Results: Sequential Edits to a Nanobody Against a Putative Acyltransferase

The target was a putative acyltransferase, a protein expected to move acyl groups from one molecule to another; the chain studied may be only one domain of it. The binder was a nanobody of 115 residues. Both chains are numbered sequentially.

Target sequence: MSKEIYIRQYLQEDFERLCQIHDPARQEELDLANLSEAFIPLSIAADREGLFDYQILVAEMERFVVGFVAFTDDELAWLYVDREYSRYGIGTALVNVVLKLIDTNDRLEAKKSRESDSFWL

Starting binder sequence: QVQLQESGGGLVQAGGSLRLSCAVSGIATNKLDTYWYRQAPGKQRELVAIIFSANFIFYADSAKGRFTISRDNTKNTVYLQMDNLKPEDTAVYYCNADYLEGSYWGQGTQVTVSS

Predicted complex (target, then binder):
């Protein structure tokens, strides 16, 4: 009935699809900012900017990867959605999962610190 | 008052399946972000899956391709369908939800996968 957004961790076989998502979206972004000459395809940018040093999530609809986000606890470094899928709220879904994961990690780390310094709750 | 109760655990042979249930009372489950965690003996509790109130779903690596989280609003229950079970899936499985300033946990259900 309704199409669901599934978010999962990146797999190596996703990379070619990530390039297909990133490159048109990044080019358009730079064109609109009058920075067209700054475009670098993801196949090059991934190494130069350390994409794989980040945590990476992908969004799927009907088993098709349609967006991705790369992040750390402090930074949302990459966020791209396939331009053909811009009206499904995929970017919002990716951000919401990242925020919840960061919040969950903070709560788990706080419990671990309290367990090492004090008794269980 | 919000209460969570897991059920559906048990002993199963490797390759088998189980469906865990997290029955929610005190609030409609579609207003909650609901989590499945598990904890194996001697290990730290780890996140398995999340189903958000806004119909987004997240799976941790350990769950990829084998586990499915879902929600049934008519039964006010969140499920974890576990397929192709392996001995390393042996753990106590917990459901958890945050509501307002509180964090609510079930008592856990034991899943044991024999080789």
């Amino acid at each position: 009935m309704s199409k669901e957004i599934y978010i999962r961790q990146y797999l190596q076989e996703d990379f070619e699809r990530l390039c297909q998502i990133h490159d048109p979206a990044r080019q358009e972004e730079l064109d609109l900012a009058n920075l067209s000459e700054a475009f670098i395809p993801l196949s090059i940018a991934a190494d130069r900017e350390g994409l794989f040093d980040y945590q990476i999530l992908v969004a799927e609809m009907e088993r098709f990867v349609v967006g991705f986000v790369a992040f750390t606890d402090d930074e949302l470094a990459w966020l791209y959605v396939d331009r053909e899928y811009s009206r499904y709220g995929i970017g919002t879904a990716l951000v919401n999962v990242v925020l919840k994961l960061i919040d969950t990690n903070d709560r788990l780390e706080a419990k671990k610190s309290r367990e090492s310094d004090s008794f269980w709750l | 008052q919000v209460q969570l109760q897991e059920s559906g655990g048990g002993l199963v042979q490797a390759g088998g399946s189980l469906r865990l249930s997290c029955a929610v009372s005190g609030i409609a489950t579609n207003k909650l972000d609901t989590y499945w965690y598990r904890q194996a003996p001697g290990k730290q509790r780890e996140l398995v899956a999340i189903i958000f109130s806004a119909n987004f779903i997240f799976y941790a690596d350990s769950a990829k391709g084998r586990f499915t989280i879902s929600r049934d609003n008519t039964k006010n229950t969140v499920y974890l369908q576990m397929d192709n079970l392996k001995p390393e899936d042996t753990a106590v499985y917990y459901c958890n939800a945050d509501y307002l300033e509180g964090s609510y946990w079930g008592q856990g259900t034991q899943v044991t996968v024999s080789s």

The target site combined one face of a helix (T92, A93, N96, V97, K100, L101) with neighboring strand residues (I5, Y6, I7, Q9, L57) and loop residues (S2, K3, E4, Y88, G89). It was therefore a largely greasy surface with polar points, among them the positively charged K100.

Every gain, loss and null result below, like every structure, was computed, not measured. Whether any of these designs binds in reality is unknown. The starting binder could not be placed on the target with confidence, so no contacts can be stated for its residues. Each step was applied to the working design, meaning the best design up to that point.

Step 1. The edits were Y to W at position 35, in CDR1, and I to Q at position 57, in CDR2. Neither old residue had a contact that could be assigned. Predicted binding strength for the double variant was lower than for the working design, which was kept. The new placement was also uncertain. Q57 is polar where I57 was greasy, which may have contributed, but the two edits were not separated.

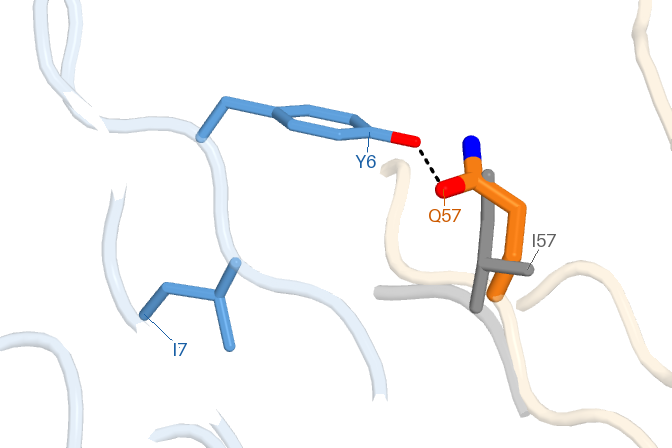
Close-up of I57Q, with the old binder laid onto the new pose: old side chain gray, new one orange, and target residues Y6 and I7 blue. Throughout, dashed lines are the polar contacts of just the one model drawn; the text follows the consensus of the predictions, so the two can differ.

Step 2. The edit was D to E at position 98, in CDR3, where the contacts of D98 were unresolved. Applied to the working design, it was predicted to be binding-neutral, and D98 was retained. E98 could not be assigned contacts either. Both side chains are acidic, so the preserved negative charge probably explains the small effect.

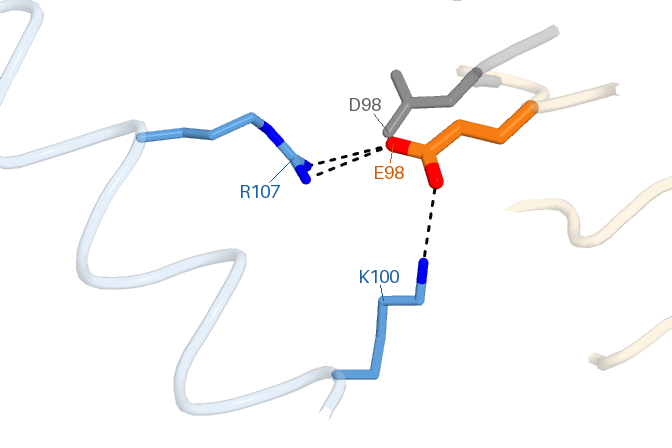
Close-up of D98E, with target residues K100 and R107.

Step 3. Two CDR2 edits were combined: I to V at position 50 and F to Y at position 58. The model gave no dependable contacts for I50 or F58. Under this variant, interaction with the target was predicted to be disfavored, and the working design stood. The new contacts remained unclear. V is smaller than I, and Y adds a polar hydroxyl to the ring; either change may have cost greasy contact.

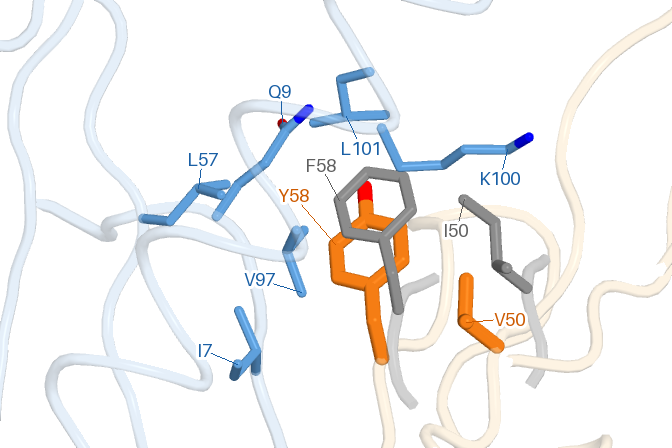
Close-up of F58Y and I50V, with target residues I7, Q9, L57, V97, K100 and L101.

Step 4. The edits were T to M at position 34, in CDR1, and G to S at position 102, in CDR3. What T34 and G102 touched, if anything, was unknown. Put simply, the pair was predicted to leave the binder holding the target just as before, and it was not carried forward. No reliable contacts emerged for M34 or S102, so the model offers no structural explanation.

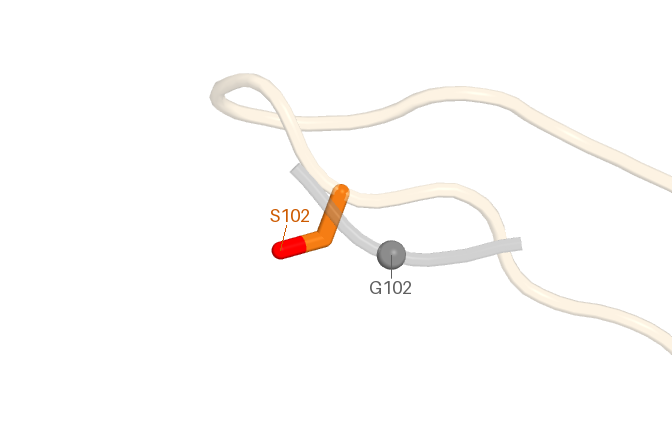
Close-up of G102S, with no target residue close enough to be drawn.

Step 5. The single edit was F to N at position 58, in CDR2; the partners of F58 were still undetermined. It was expected to render the binder less potent than the working design, which was unchanged. N58 had no assignable contacts. Replacing a large greasy ring with a small polar side chain is a likely reason for the loss.

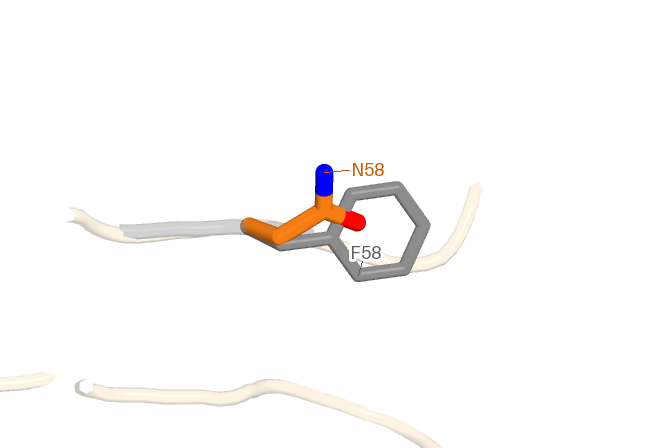
Close-up of F58N, with the old binder laid onto the new pose and no target residue close enough to be drawn.

Step 6. The edits were I to L at position 57, in CDR2, and N to L at position 96, in CDR3. Neither original residue had a defined contact. Predicted binding strength was level with that of the working design, and the original residues stayed. The new placement was again uncertain. At position 57, L keeps much the same size and greasy character as I, which fits the neutral result.

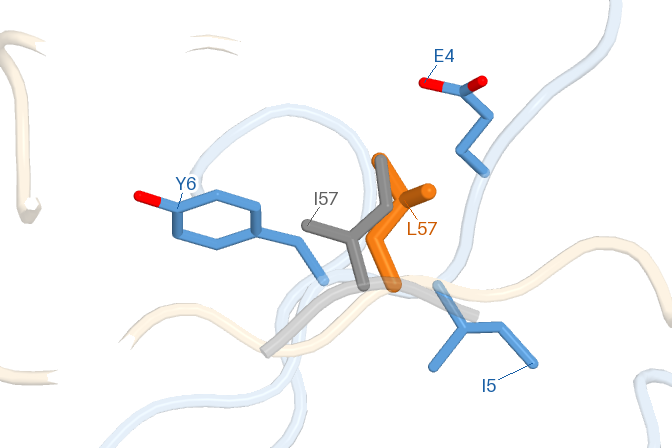
Close-up of I57L, with target residues E4, I5 and Y6.

Step 7. The edits were Y to R at position 35, in CDR1, and F to V at position 52, in CDR2. The contacts of Y35 and F52 could not be established. Applied to the working design, the pair was predicted to disfavor binding and was dropped. No firm contacts appeared for R35 or V52. R35 brings a positive charge to a site that already contains K100, so repulsion is possible, though V52 may equally have been responsible.

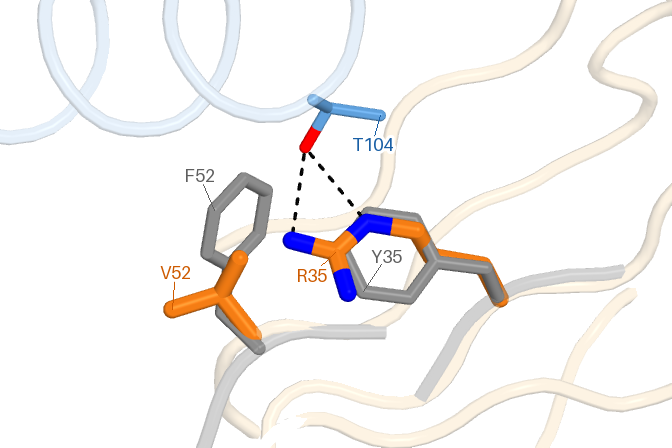
Close-up of Y35R and F52V, with the old binder laid onto the new pose and target residue T104.

Step 8. The edits were F to Y at position 58, in CDR2, and D to R at position 98, in CDR3. Contacts for both old residues were unresolved. Under this variant, interaction with the target was predicted to be disfavored, so F58 and D98 remained. The variant could not be placed confidently. R98 reverses the charge that E98 had preserved, which suits a site containing K100 poorly, but F58Y may have shared in the loss.

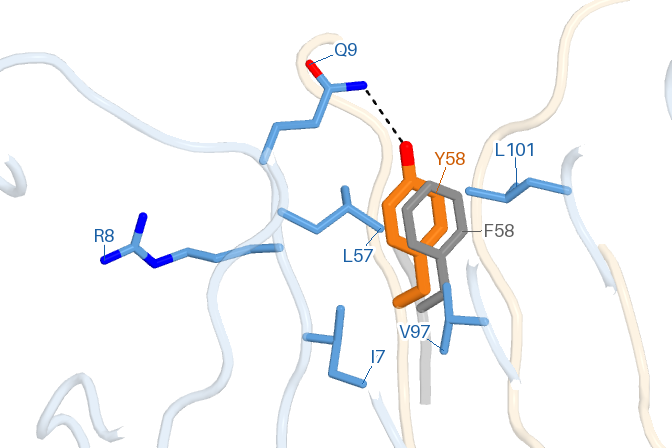
Close-up of F58Y, with target residues I7, R8, Q9, L57, V97 and L101.

Step 9. The edits were D to E at position 33, in CDR1, and N to T at position 55, in CDR2. Neither D33 nor N55 had an assignable contact. Put simply, the pair was predicted to make the binder hold the target less tightly, and the working design was kept. E33 and T55 had no clear contacts either. Both substitutions are modest, and the model does not show which one mattered or why.

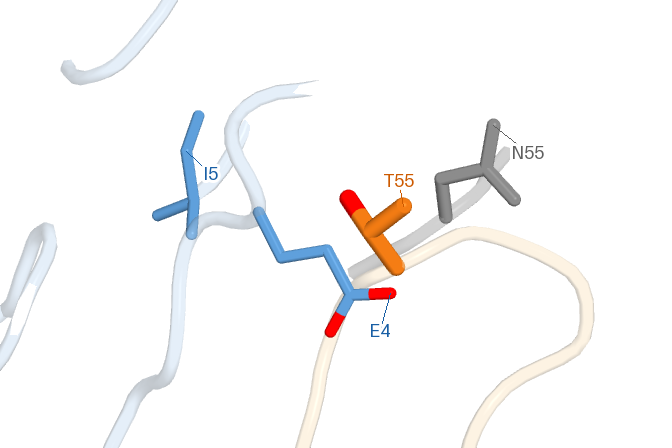
Close-up of N55T, with target residues E4 and I5.

Step 10. The edits were D to Y at position 33, in CDR1, and F to L at position 58, in CDR2. The old residues' contacts were undefined. The variant was predicted to be less potent than the working design and was not adopted. Its placement stayed uncertain. L58 is greasy but lacks the aromatic ring, which may have mattered; the contribution of Y33 cannot be separated.

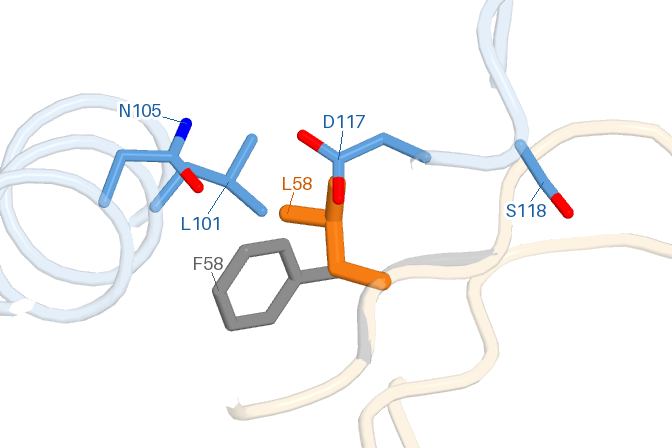
Close-up of F58L, with the old binder laid onto the new pose and target residues L101, N105, D117 and S118.

Step 11. The single edit was F to G at position 52, in CDR2, where F52 had no assignable contact. Predicted binding strength was far higher than for the working design, and G52 was carried forward. The binder could now be placed with enough certainty to describe its contacts, although G52 itself made no lasting one. Removing a bulky side chain may have let the rest of the loop settle. V52, also smaller than F, had not helped in step 7, but it came with Y35R.

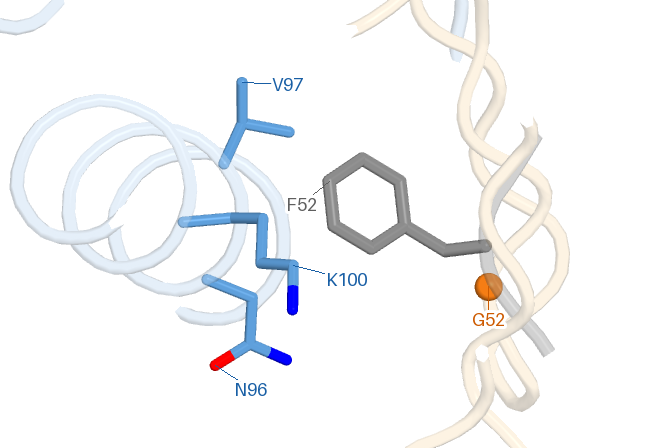
Close-up of F52G, with target residues N96, V97 and K100.

Step 12. The single edit was N to Y at position 55, in CDR2. N55 formed a hydrogen bond between its backbone and that of target I5. Applied to the working design, the edit was predicted to disfavor binding, and N55 was kept. Y55 retained the same backbone bond, so the listed contacts do not explain the loss. The much larger side chain may simply fit less well.

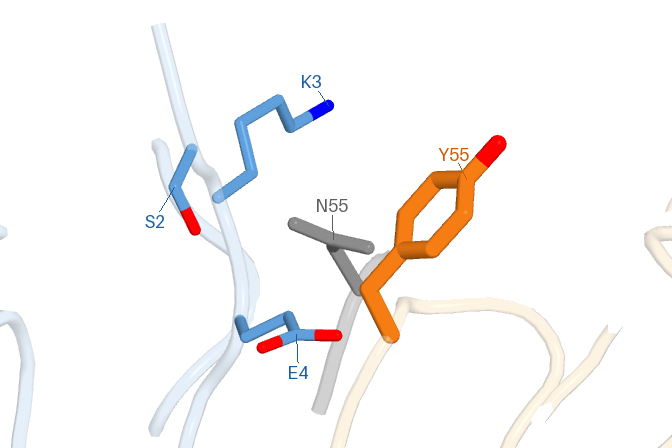
Close-up of N55Y, with target residues S2, K3 and E4.

Step 13. Two CDR2 edits were combined: A to Q at position 54 and F to E at position 56. A54 had only a marginal contact with target I5, while F56 lay against target I5, I7, A93 and V97. Under this variant, interaction with the target was predicted to be favored, and both edits were carried forward. Q54 now rested against T92 and A93. E56 kept A93 and V97, lost I5 and I7, and gained a hydrogen bond to target N96; elsewhere, binder I57 gained contact with E4. The new polar bond may have outweighed the lost greasy contact, but the edits were not tested apart.

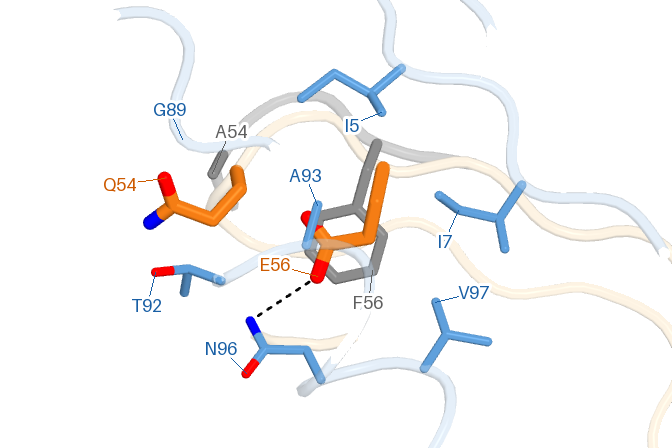
Close-up of F56E and A54Q, with target residues I5, I7, G89, T92, A93, N96 and V97.

Step 14. The edits were E to F at position 56, in CDR2, and L to G at position 100, in CDR3. E56 touched target A93 and V97 and was hydrogen-bonded to target N96; L100 had no stable contact. Put simply, the pair was predicted to make the binder hold the target less tightly, and E56 and L100 stayed. F56 regained I5 and I7, and also lay against A93, N96 and V97, but the hydrogen bond was gone and Q54 lost both T92 and A93. G100 touched nothing lasting. The lost polar bond is a plausible cause, though L100G cannot be excluded.

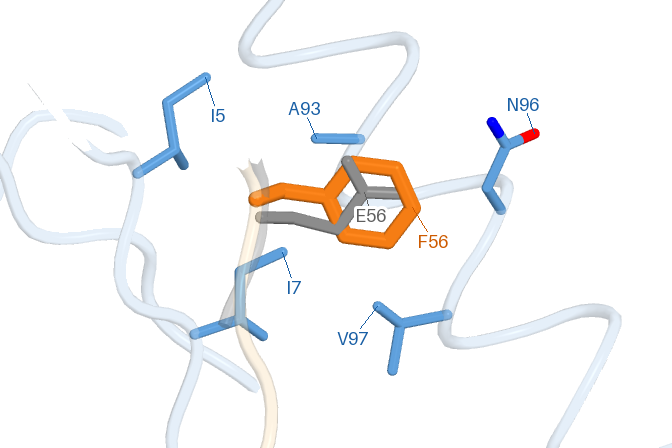
Close-up of E56F, with target residues I5, I7, A93, N96 and V97.

Step 15. The edits were I to V at position 50, in CDR2, and S to P at position 103, in CDR3. I50 rested against target K100, and S103 was hydrogen-bonded to target R107. The variant was expected to be less potent than the working design, which was retained. Neither V50 nor P103 kept a lasting contact, and E56 no longer touched V97. The smaller V side chain and the loss of the S hydroxyl may each have contributed.

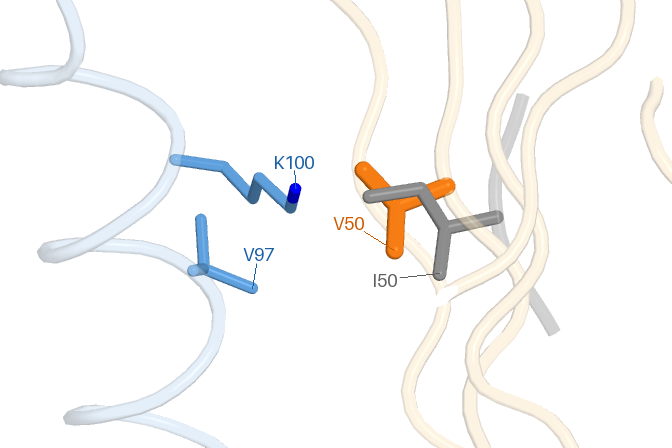
Close-up of I50V, with target residues V97 and K100.

Step 16. The single edit was F to I at position 58, in CDR2. F58 lay against target I7, V97 and L101. Predicted binding strength was far lower than for the working design, and F58 was kept. The variant could no longer be placed with confidence, so I58 had no contacts to report. I is also greasy, which suggests that the size and flatness of the aromatic ring matter here.

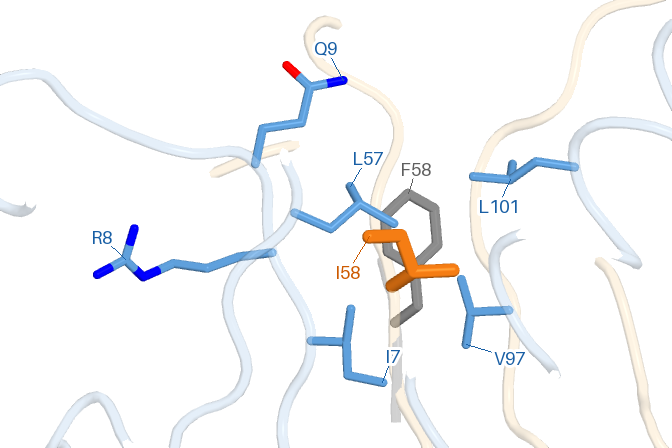
Close-up of F58I, with target residues I7, R8, Q9, L57, V97 and L101.

Step 17. The edits were E to F at position 56, in CDR2, and E to I at position 101, in CDR3. E56 touched A93 and V97 and was hydrogen-bonded to N96, all on the target; E101 had no stable contact. Applied to the working design, the pair was predicted to disfavor binding strongly, and it was rejected. F56 again reached I5, I7, A93, N96 and V97 without the hydrogen bond, and Q54 again lost T92 and A93. I101 made no lasting contact. These are the changes seen in step 14, so they do not explain why this loss was larger.

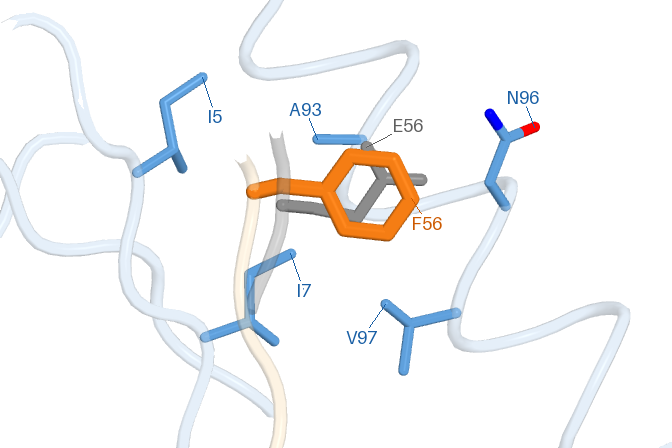
Close-up of E56F, with target residues I5, I7, A93, N96 and V97.

Step 18. Two CDR1 edits were combined: T to V at position 29 and D to N at position 33. T29 had no stable contact, and D33 only grazed target N96. Under this variant, interaction with the target was predicted to be favored, and both edits were carried forward. V29 still touched nothing lasting, and N33 still only grazed N96. Elsewhere, E56 gained contact with target I7 and lost V97. These small shifts do not clearly explain the gain, and neither edit can be credited alone.

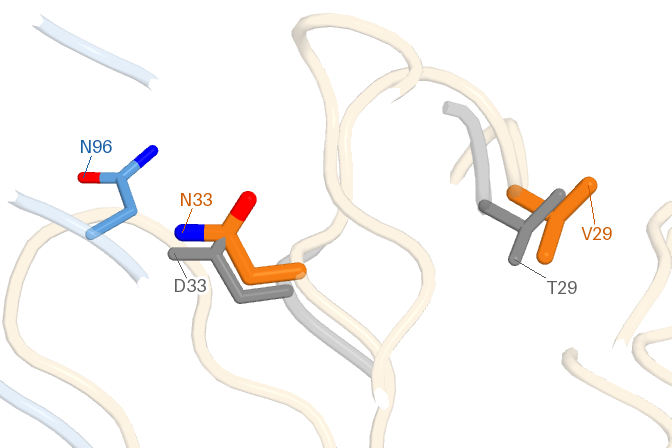
Close-up of D33N and T29V, with target residue N96.

The best design overall was the one from step 18, carrying T29V, D33N, F52G, A54Q and F56E. Its predicted binding was far stronger than that of the starting binder, and its modelled placement was confident.

Best binder sequence: QVQLQESGGGLVQAGGSLRLSCAVSGIAVNKLNTYWYRQAPGKQRELVAIIGSQNEIFYADSAKGRFTISRDNTKNTVYLQMDNLKPEDTAVYYCNADYLEGSYWGQGTQVTVSS

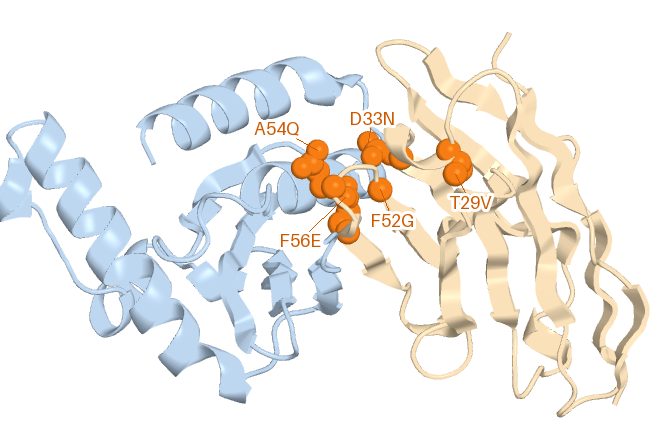
The whole final complex, with the target pale blue, the binder pale orange, and the side chains that differ from the start shown as orange spheres.

What this target wants from a binder

The predictions favor an interface carried mainly by CDR2. Position 58 calls for F, set against target I7, V97 and L101: N and I each lowered predicted binding alone, while Y and L did so only alongside other edits. Position 57 suits a greasy side chain near E4 and Y6; L was neutral in a pair, Q was in a losing pair, and the backbone there also bonds to I5 and I7. Position 56 favors E, which can hydrogen-bond to target N96, and Q54 adds contact with T92 and A93. At position 55, N is preferred over a bulky Y, with its backbone bonded to I5. G at position 52 gave a large predicted gain by itself, so bulk there is best avoided.

Around target K100, the final model places Y35, Y37 and I50 against the side chain, a hydrogen bond from binder N96, and a salt bridge from D98. An acidic residue at position 98 is favored: E was neutral, whereas R appeared in a losing pair. Replacing Y35 with W or R, or I50 with V, also accompanied losses, but never in isolation. V29 and N33 are worth keeping together, with the reason for their benefit still open.